Researcher: The target is the bacterial chemotaxis protein CheW.

Target sequence: MTRDHHGYLLFTLQGRRFAVNLLQVAEVDEPPPTWPIPGAAPCYAGAMNFHDTIVAVMDLAAFLGLPSCHDLEKVIVAAPRIASLAFLVERVIRIAPPEQATLGEAPDEPCASALLHLPEGECVLLDVAAIAQRAAETINL

Starting minibinder: SNVSYEVSKEKVKNEKGEEALYIRLKIKIDGKKFIVHIWYFKDKNGKKRFYNLNVAWPLIDPKDRKIISKVAKKVEKELQ

Backbone model:
């Protein structure tokens, strides 16, 4: 269970609002140059350096089966304890503090753990660990 | 443990035109299959660098991780 007081990182994919628990995030940055990963599934844009390591860079919308986004302005790096993985997203909106959010029933979306109710409306809460597990099933081809 | 592996190699360039040797390491441990992606290149100071990637590394059983690391180090040593 993640710590309750860290909040949620809000972002967009194809104009739709999504969130991840901030405890599952290591860094948010602009997308750096990547190397190809030959033979990897199409959702992988490549591999990028992250400090003294390398992580796979995933087009998150494509991975989730959503329409492609044209302007992927940010990369969200997963906490290393979860995966060597980073997600390309359109825009990062803000960090919502935990007191602003209540959890509702998860929608029928891949890797969704809840519907997050915020003052500005609802967004889909994704579980980074669920994304990592699903990614492990794909990349070990 | 019954361990075997296959290595394949190809040259790749990043988006800045920098070259690396990409190595796909396929490892089998007691019937379980793993893939390690390795990039070998010289950094801007001419130092030889290896980056190893398995996306789901934390999910792999620690005993298997030790074997995978050992195989990867062996392959890297053979390239130097």
């Amino acid at each position: 269970m993640t710590r309750d007081h860290h909040g949620y990182l809000l972002f967009t994919l194809q104009g739709r609002r999504f969130a991840v628990n901030l405890l599952q995030v290591a860094e948010v940055d602009e997308p750096p140059p990547t190397w190809p990963i030959p033979g990897a599934a199409p959702c992988y844009a490549g591999a990028m350096n992250f400090h003294d390591t390398i992580v796979a860079v995933m087009d998150l919308a494509a991975f989730l089966g959503l329409p492609s986004c044209h302007d992927l302005e940010k990369v969200i790096v997963a906490a290393p304890r979860i995966a060597s993985l980073a997600f390309l997203v359109e825009r990062v909106i803000r960090i919502a503090p935990p007191e602003q959010a209540t959890l509702g029933e998860a929608p029928d979306e891949p890797c969704a753990s809840a519907l997050l109710h915020l003052p500005e409306g609802e967004c889909v809460l994704l579980d980074v660990a669920a994304i990592a597990q699903r990614a492990a099933e794909t990349i070990n081809l | 443990s019954n361990v075997s592996y296959e290595v394949s190699k190809e040259k790749v360039k990043n988006e800045k035109g920098e070259e690396a040797l990409y190595i796909r390491l396929k490892i089998k441990i007691d019937g379980k299959k793993f893939i390690v992606h390795i990039w070998y290149f010289k950094d801007k100071n001419g130092k030889k660098r290896f980056y190893n990637l398995n996306v789901a590394w934390p999910l792999i059983d620690p005993k298997d991780r030790k074997i995978i690391s050992k195989v990867a180090k062996k392959v890297e040593k053979e390239l130097q």

Modeller: Every structure and binding effect discussed here is predicted by computation, and none is measured.

Researcher: With the starting design as the template, what does Y22H/P58M/L59K do?

Modeller: It comes out behind in the prediction. The binder's loop residue P58 rests against target R81, I82 and A83, whereas methionine only grazes R81. Binder H22 still meets target P38, and K59 gains a hydrogen bond to target Q133, but binder V55 loses its backbone hydrogen bond with target S84. Proline's rigidity may hold this loop in place, though no swap is isolated here.

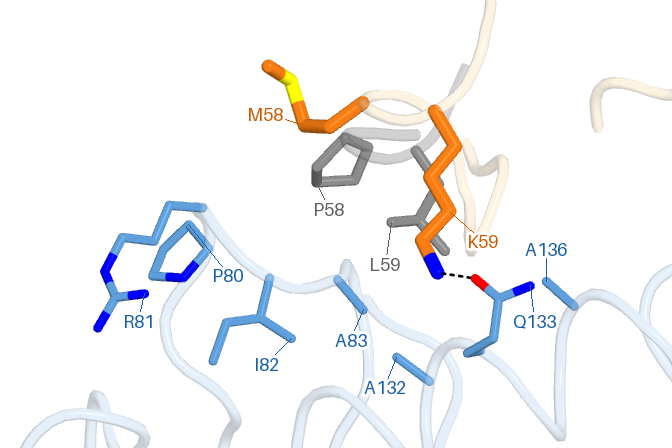
P58M/L59K beside target R81, I82, A83 and Q133, with old side chains gray, new ones orange and target residues blue. Here and below, any dashes link polar atoms that lie close in one sampled model; the text goes by what most predictions agree on, which may be fewer bonds.

Researcher: What about V55Y alone, in that same loop?

Modeller: That variant falls far behind. The binder's valine fits against target L85 and I139. Tyrosine keeps those neighbours and reaches target A135, but the backbone bond to target S84 disappears, and binder P58 slips off target R81 and A83. The large ring probably pushes the loop out of position.

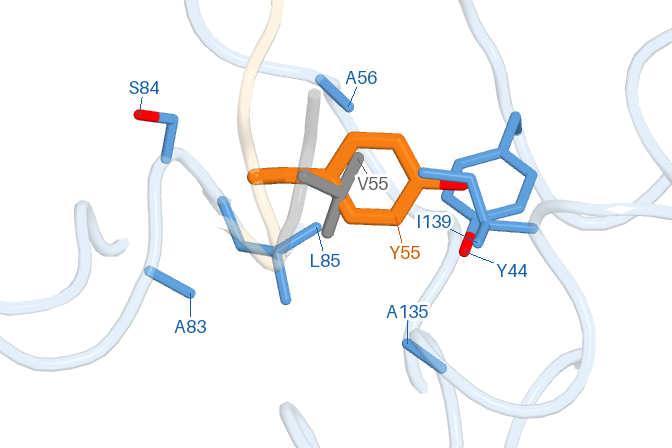
V55Y among target S84, L85, A135 and I139.

Researcher: How does Y51F/L53M fare, on the binder's fourth strand?

Modeller: It comes out level with the template. Phenylalanine stays against target T53 and I54, exchanging N49 for D52. Methionine keeps target I54 and A56, exchanging V55 for S84. The tyrosine hydroxyl seems dispensable, and a flexible nonpolar chain appears able to stand in for leucine. Neither swap is kept.

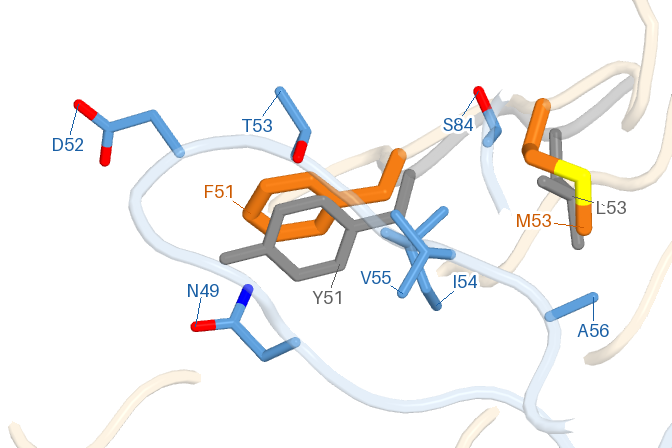
Y51F/L53M near target N49, D52, T53, I54 and A56.

Researcher: And E15Q/Y22F?

Modeller: The prediction is essentially unchanged, so the template stays. In a binder loop, Q15 preserves the hydrogen bonding to the backbone of target T34 while losing the bond to its side chain. On the second strand, F22 covers target P38 and adds I37, suggesting that either six-membered ring suits the proline's surface.

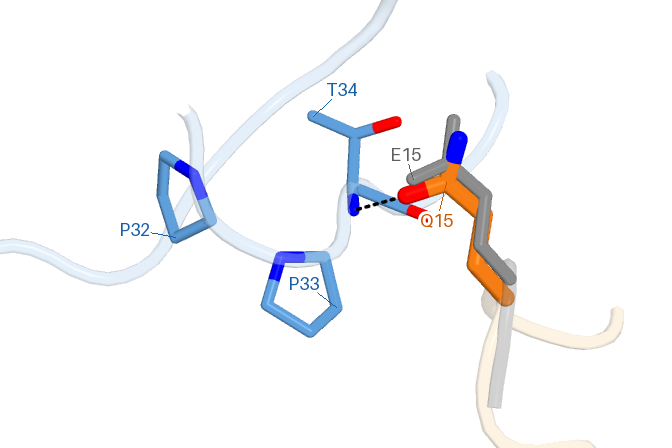
E15Q beside target P32, P33 and T34.

Researcher: What happens with Y22K/L53A/V55F?

Modeller: It lands far behind, and the binder cannot be placed reliably, so its new contacts are unknown. The swaps remove the ring over target P38, shorten the side chain covering target I54, V55 and A56, and add bulk beside target L85 and I139. Any of these could contribute.

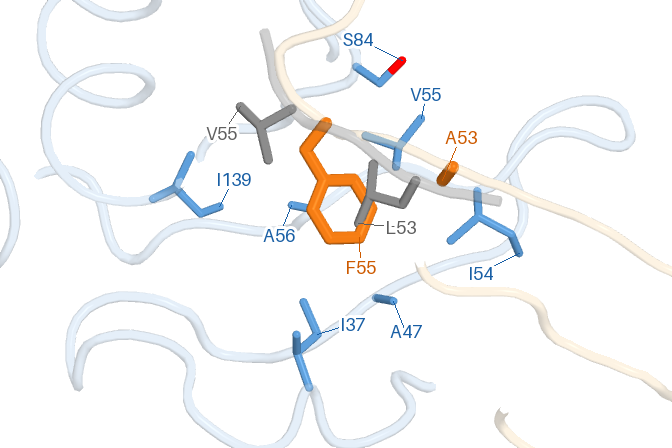
L53A/V55F with target I54, V55, A56, S84 and I139.

Researcher: Where does E15T/L53F end up?

Modeller: Far behind the template. Binder T15 holds the backbone of target T34 but loses its side chain and target P33. Binder F53 retains leucine's partners and adds target S84. These contacts hardly explain so large a drop, although a rigid ring may fit poorly where leucine sits.

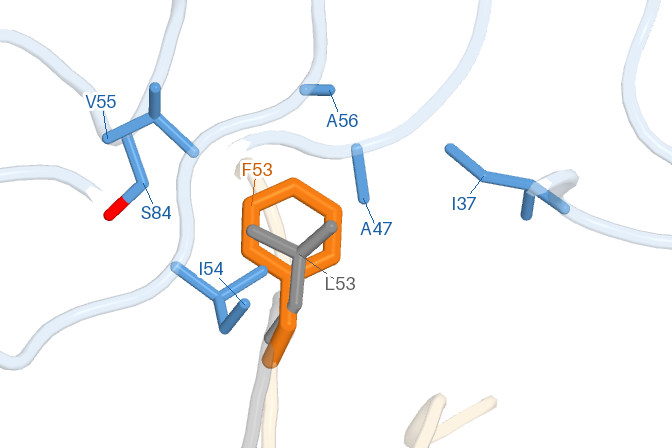
L53F near target I54, V55, A56 and S84.

Researcher: What does H37W do, on the third strand?

Modeller: It comes out ahead in the prediction and becomes the template. Histidine contacts only target I37, while tryptophan spans target I37, A40, Y44 and I139. Binder Y22 also gains a hydrogen bond to the backbone of target P38. This lone swap earns the credit, probably because the broad indole fills a hydrophobic hollow that histidine leaves partly empty.

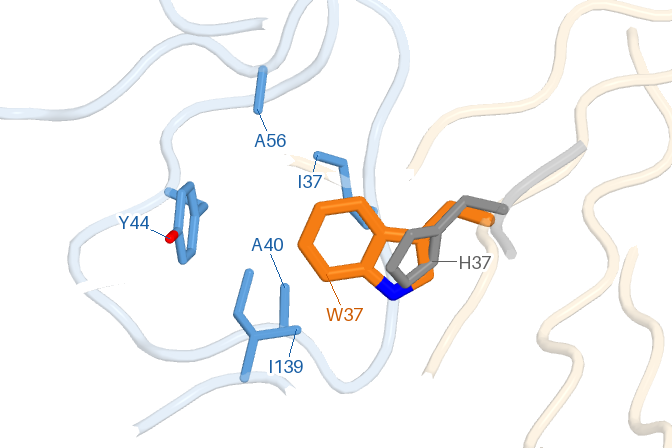
H37W among target I37, A40, Y44 and I139.

Researcher: How about R24K/Y51I/L53Y?

Modeller: The prediction puts it far behind. Binder Y53 has no stable contact where leucine covered target I54, V55 and A56. Binder I51 loses tyrosine's hydrogen bond to target N49 and only brushes I54, while position 24 stays marginal near target G39. Binder W37 also leaves target A40, so a poorly seated fourth strand may be disturbing its neighbour.

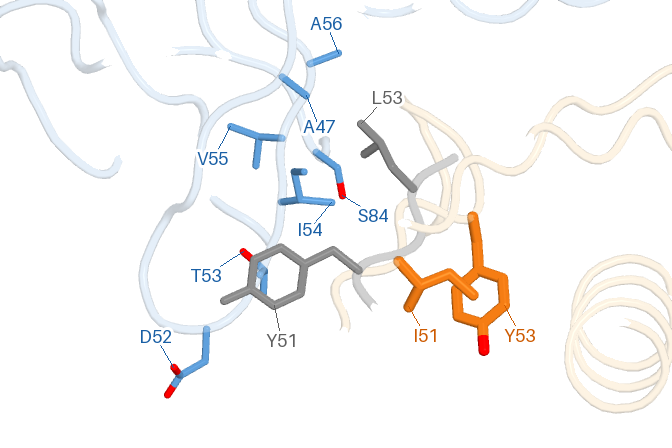
Y51I/L53Y alongside target T53, I54, V55 and A56.

Researcher: And E18D/L53H?

Modeller: This one comes out behind. Binder D18 gains a hydrogen bond through its backbone to target W35, but H53 loses target A56, and binder W39 loses its bond to the backbone of target P36. A polar ring plausibly suits leucine's nonpolar site poorly, though the two swaps are not separated.

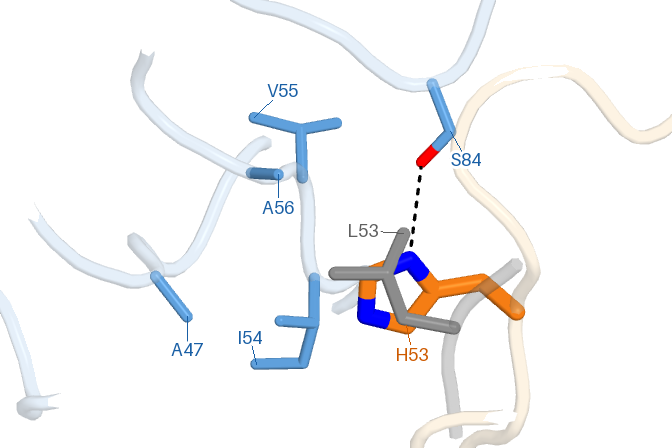
L53H beside target I54, V55 and A56.

Researcher: What comes of E6S/V7I/N52V?

Modeller: It moves ahead, and all three swaps join the template. Binder positions 6 and 7, on the first strand, have no lasting target contact before or after, and position 52 only skims target I54 either way. The contacts do not explain the gain. Valine favors strands more than asparagine does, so a steadier sheet is one possibility.

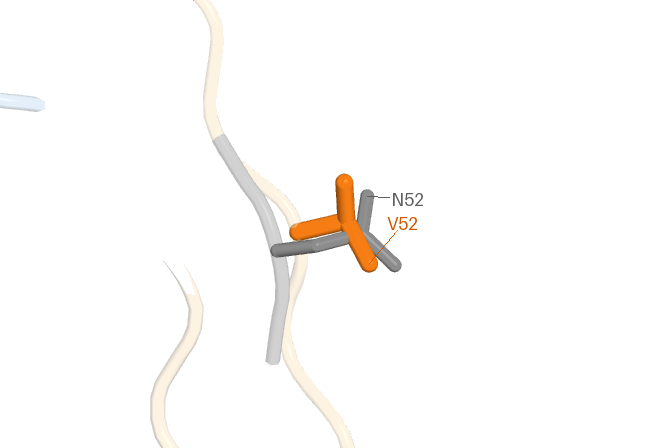
N52V on the binder, with no target residue near enough to be drawn.

Researcher: What about E18Q/I35T/F41K?

Modeller: It drops far behind. On the third strand, binder F41 lies against target W35; lysine gives that up for a hydrogen bond to target N49. Binder Q18 engages target W35 and binder T35 remains peripheral, but E15 loses hydrogen bonds to target T34. Removing an aromatic neighbour of the target's tryptophan may unsettle this edge.

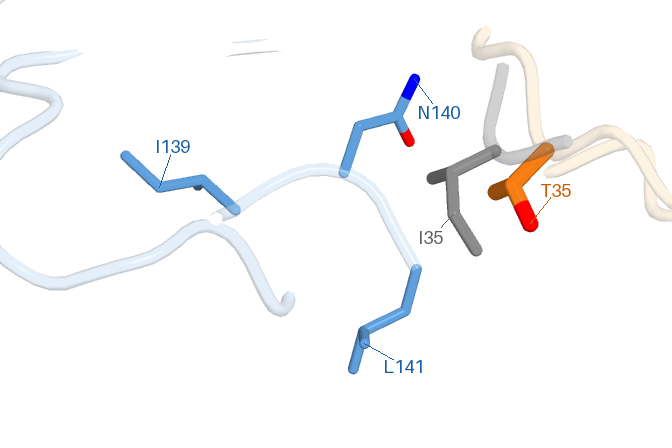
I35T near target I139, N140 and L141.

Researcher: How does K13L/A20K/K33L compare?

Modeller: It trails by a wide margin. Binder position 13 remains marginal, and position 33 loses a faint contact with target L141. On the second strand, K20 meets target W35 as alanine did, but binder E15 loses its grip on target T34. A long, charged chain may crowd the tryptophan and displace the nearby binder loop.

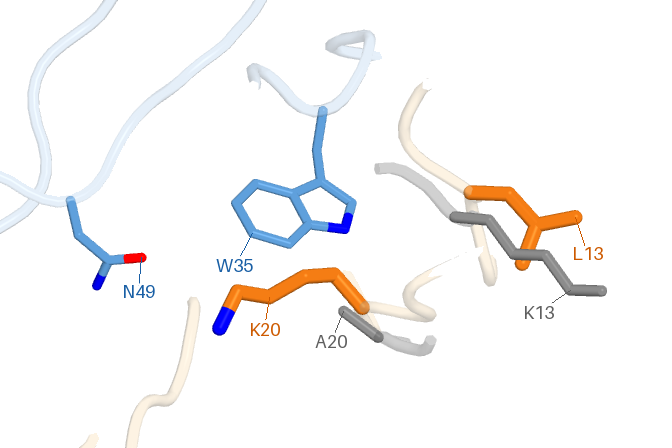
K13L/A20K with target W35 and N49.

Researcher: And E18Q/Y22V?

Modeller: Behind in the prediction. Binder V22 still touches target P38, but loses target I37 and tyrosine's hydrogen bond, while binder W37 leaves target Y44. Binder Q18 adds a backbone bond to target W35. Since phenylalanine is tolerated at binder position 22, the missing ring is a likelier cause than the missing hydroxyl.

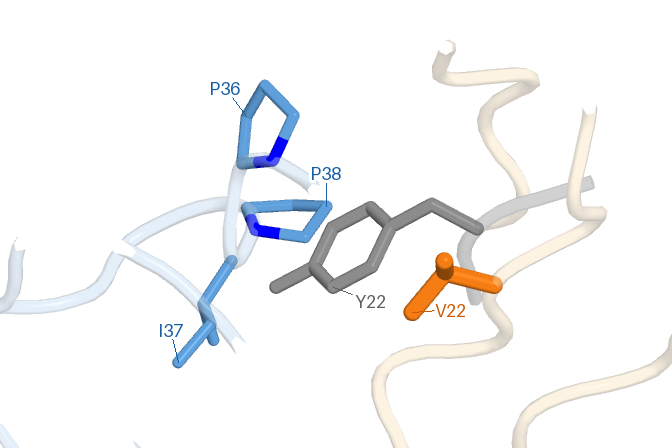
Y22V beside target P36, I37 and P38.

Researcher: What does E10N/Y51H give?

Modeller: The variant ranks behind the template. Binder N10 keeps glutamate's contact with target P38. The binder's H51 stays on target I54, bonds to its backbone and adds target T53, yet binder E15 and W39 lose contacts along target P33 to P36. The new hydrogen bond apparently fails to offset the other changes.

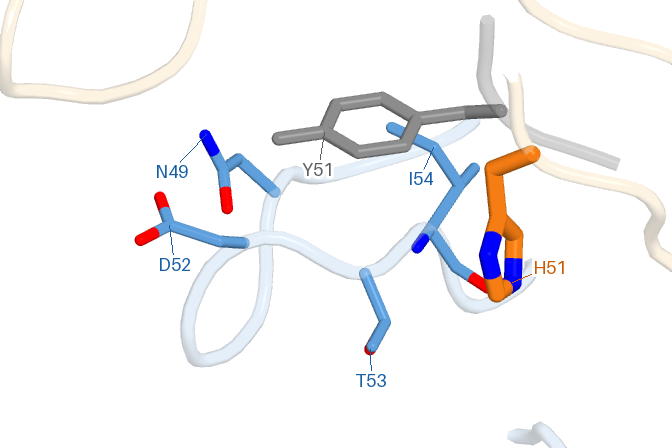
Y51H near target N49, D52, T53 and I54.

Researcher: What about E15Q by itself?

Modeller: It ties with the template and is not adopted. Glutamine sits less closely against target P33 and T34, but still hydrogen bonds to the backbone and side chain of T34. This suggests that the site needs no negative charge from the binder.

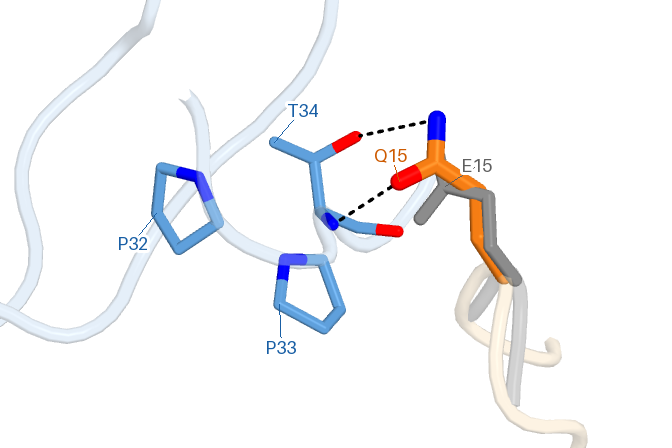
E15Q with target P32, P33 and T34.

Researcher: How does W39F/P58F/L59K do?

Modeller: It comes out about even, leaving the template as it is. On the third strand, F39 keeps target W35, A47 and I54 but loses I37 and the bond to P36. Binder F58 retains only target R81, while K59 keeps target A132 and Q133. Whatever the binder's proline contributes, it is replaceable in this combination.

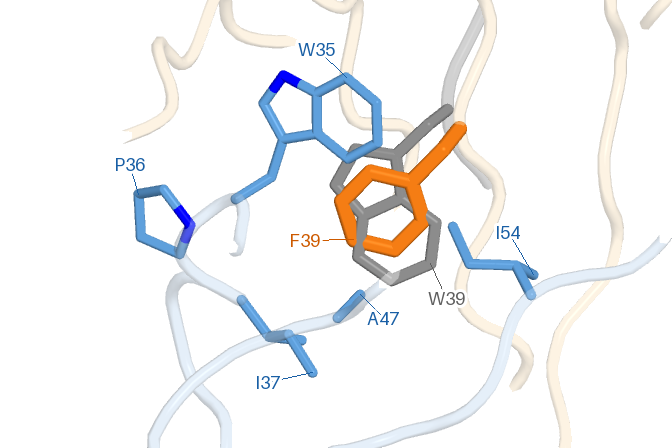
W39F among target W35, P36, I37, A47 and I54.

Researcher: And F34I/W39F?

Modeller: The prediction places it ahead, and both swaps enter the template. Binder F39 again trades tryptophan's wider reach for just target W35, A47 and I54. Binder I34 lightly brushes target N140, where phenylalanine made no stable contact. The contacts offer no clear explanation, and neither swap appears alone, so the gain belongs to the pair.

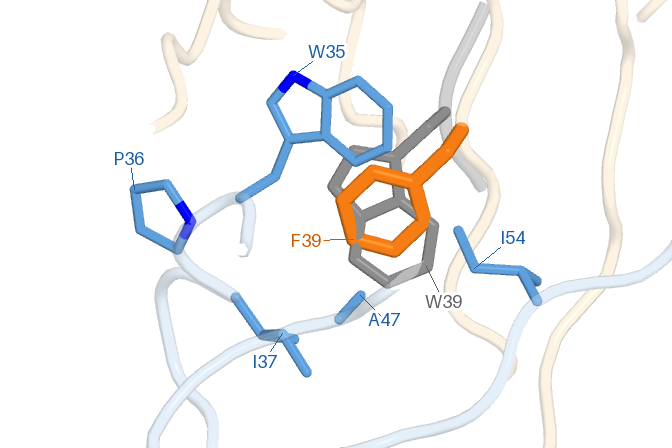
W39F beside target W35, P36, I37, A47 and I54.

Researcher: What happens with Y22N/Y51N/L53M?

Modeller: It falls behind. Binder N22 loses target I37 and the bond to P38. Binder N51 bonds to the backbone of target D52 but no longer covers T53, and M53 trades target V55 for I37. Since methionine is tolerated in an earlier variant, the loss of the two aromatic surfaces is the likelier cause.

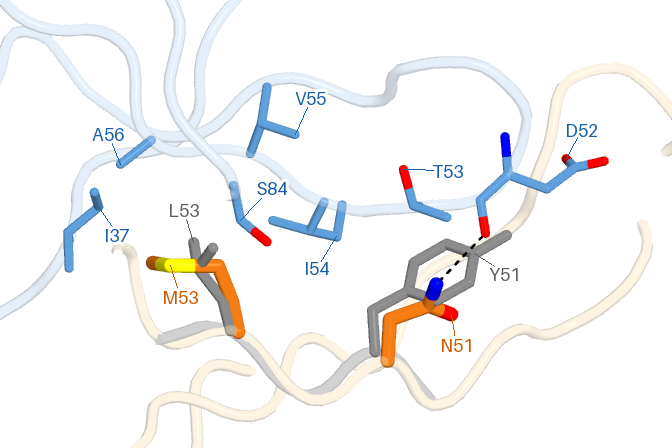
Y51N/L53M near target I37, D52, T53, I54 and A56.

Researcher: How about K13T/Y51F/L59M?

Modeller: There is no real change in the prediction, and the swaps are left out. Binder T13 stays at the fringe, F51 covers target D52, T53 and I54 as tyrosine does, and M59 keeps target A132 and Q133. Again, the hydroxyl at binder position 51 looks optional.

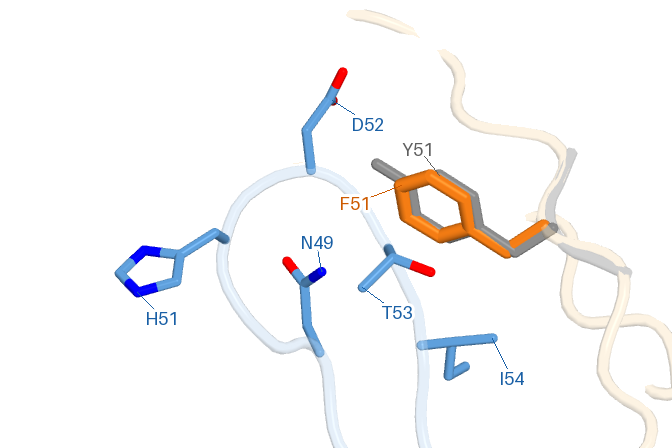
Y51F alongside target D52, T53 and I54.

Researcher: Which design is best overall?

Modeller: The one carrying E6S/V7I/F34I/H37W/W39F/N52V, which comes out far ahead of the start, with a confidently predicted interface.

Final sequence: SNVSYSISKEKVKNEKGEEALYIRLKIKIDGKKIIVWIFYFKDKNGKKRFYVLNVAWPLIDPKDRKIISKVAKKVEKELQ

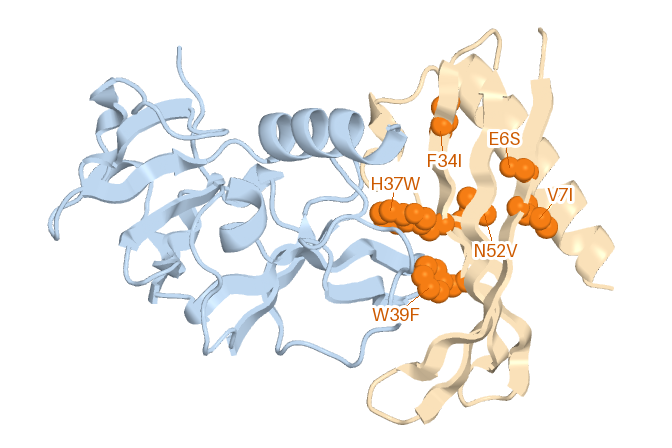
The whole final complex, with the target pale blue, the binder pale orange and side chains that differ from the start as orange spheres.

Researcher: What does CheW want from a binder?

Modeller: The predictions favor a sheet presenting hydrophobic side chains, each sized to its site. The clearest case is tryptophan at binder position 37, reaching target I37, A40, Y44 and I139. They also favor tyrosine or phenylalanine at binder position 22, over target P38, and at binder position 51, over target I54. Binder position 53 suits leucine or perhaps methionine, and position 55 suits a compact valine whose backbone can pair with target S84.

Around target W35, the favored design has a small binder A20 and aromatic F39 and F41, while glutamate or glutamine at binder position 15 can hydrogen bond to target T34. Swaps with little target contact can help too, possibly by supporting the fold.

The predictions disfavor rings at binder positions 53 and 55, smaller or more polar replacements for the rings at 22 and 51, and lysine at 20 or 41. Apart from V55Y, those warnings come from combined swaps, so they remain inferences.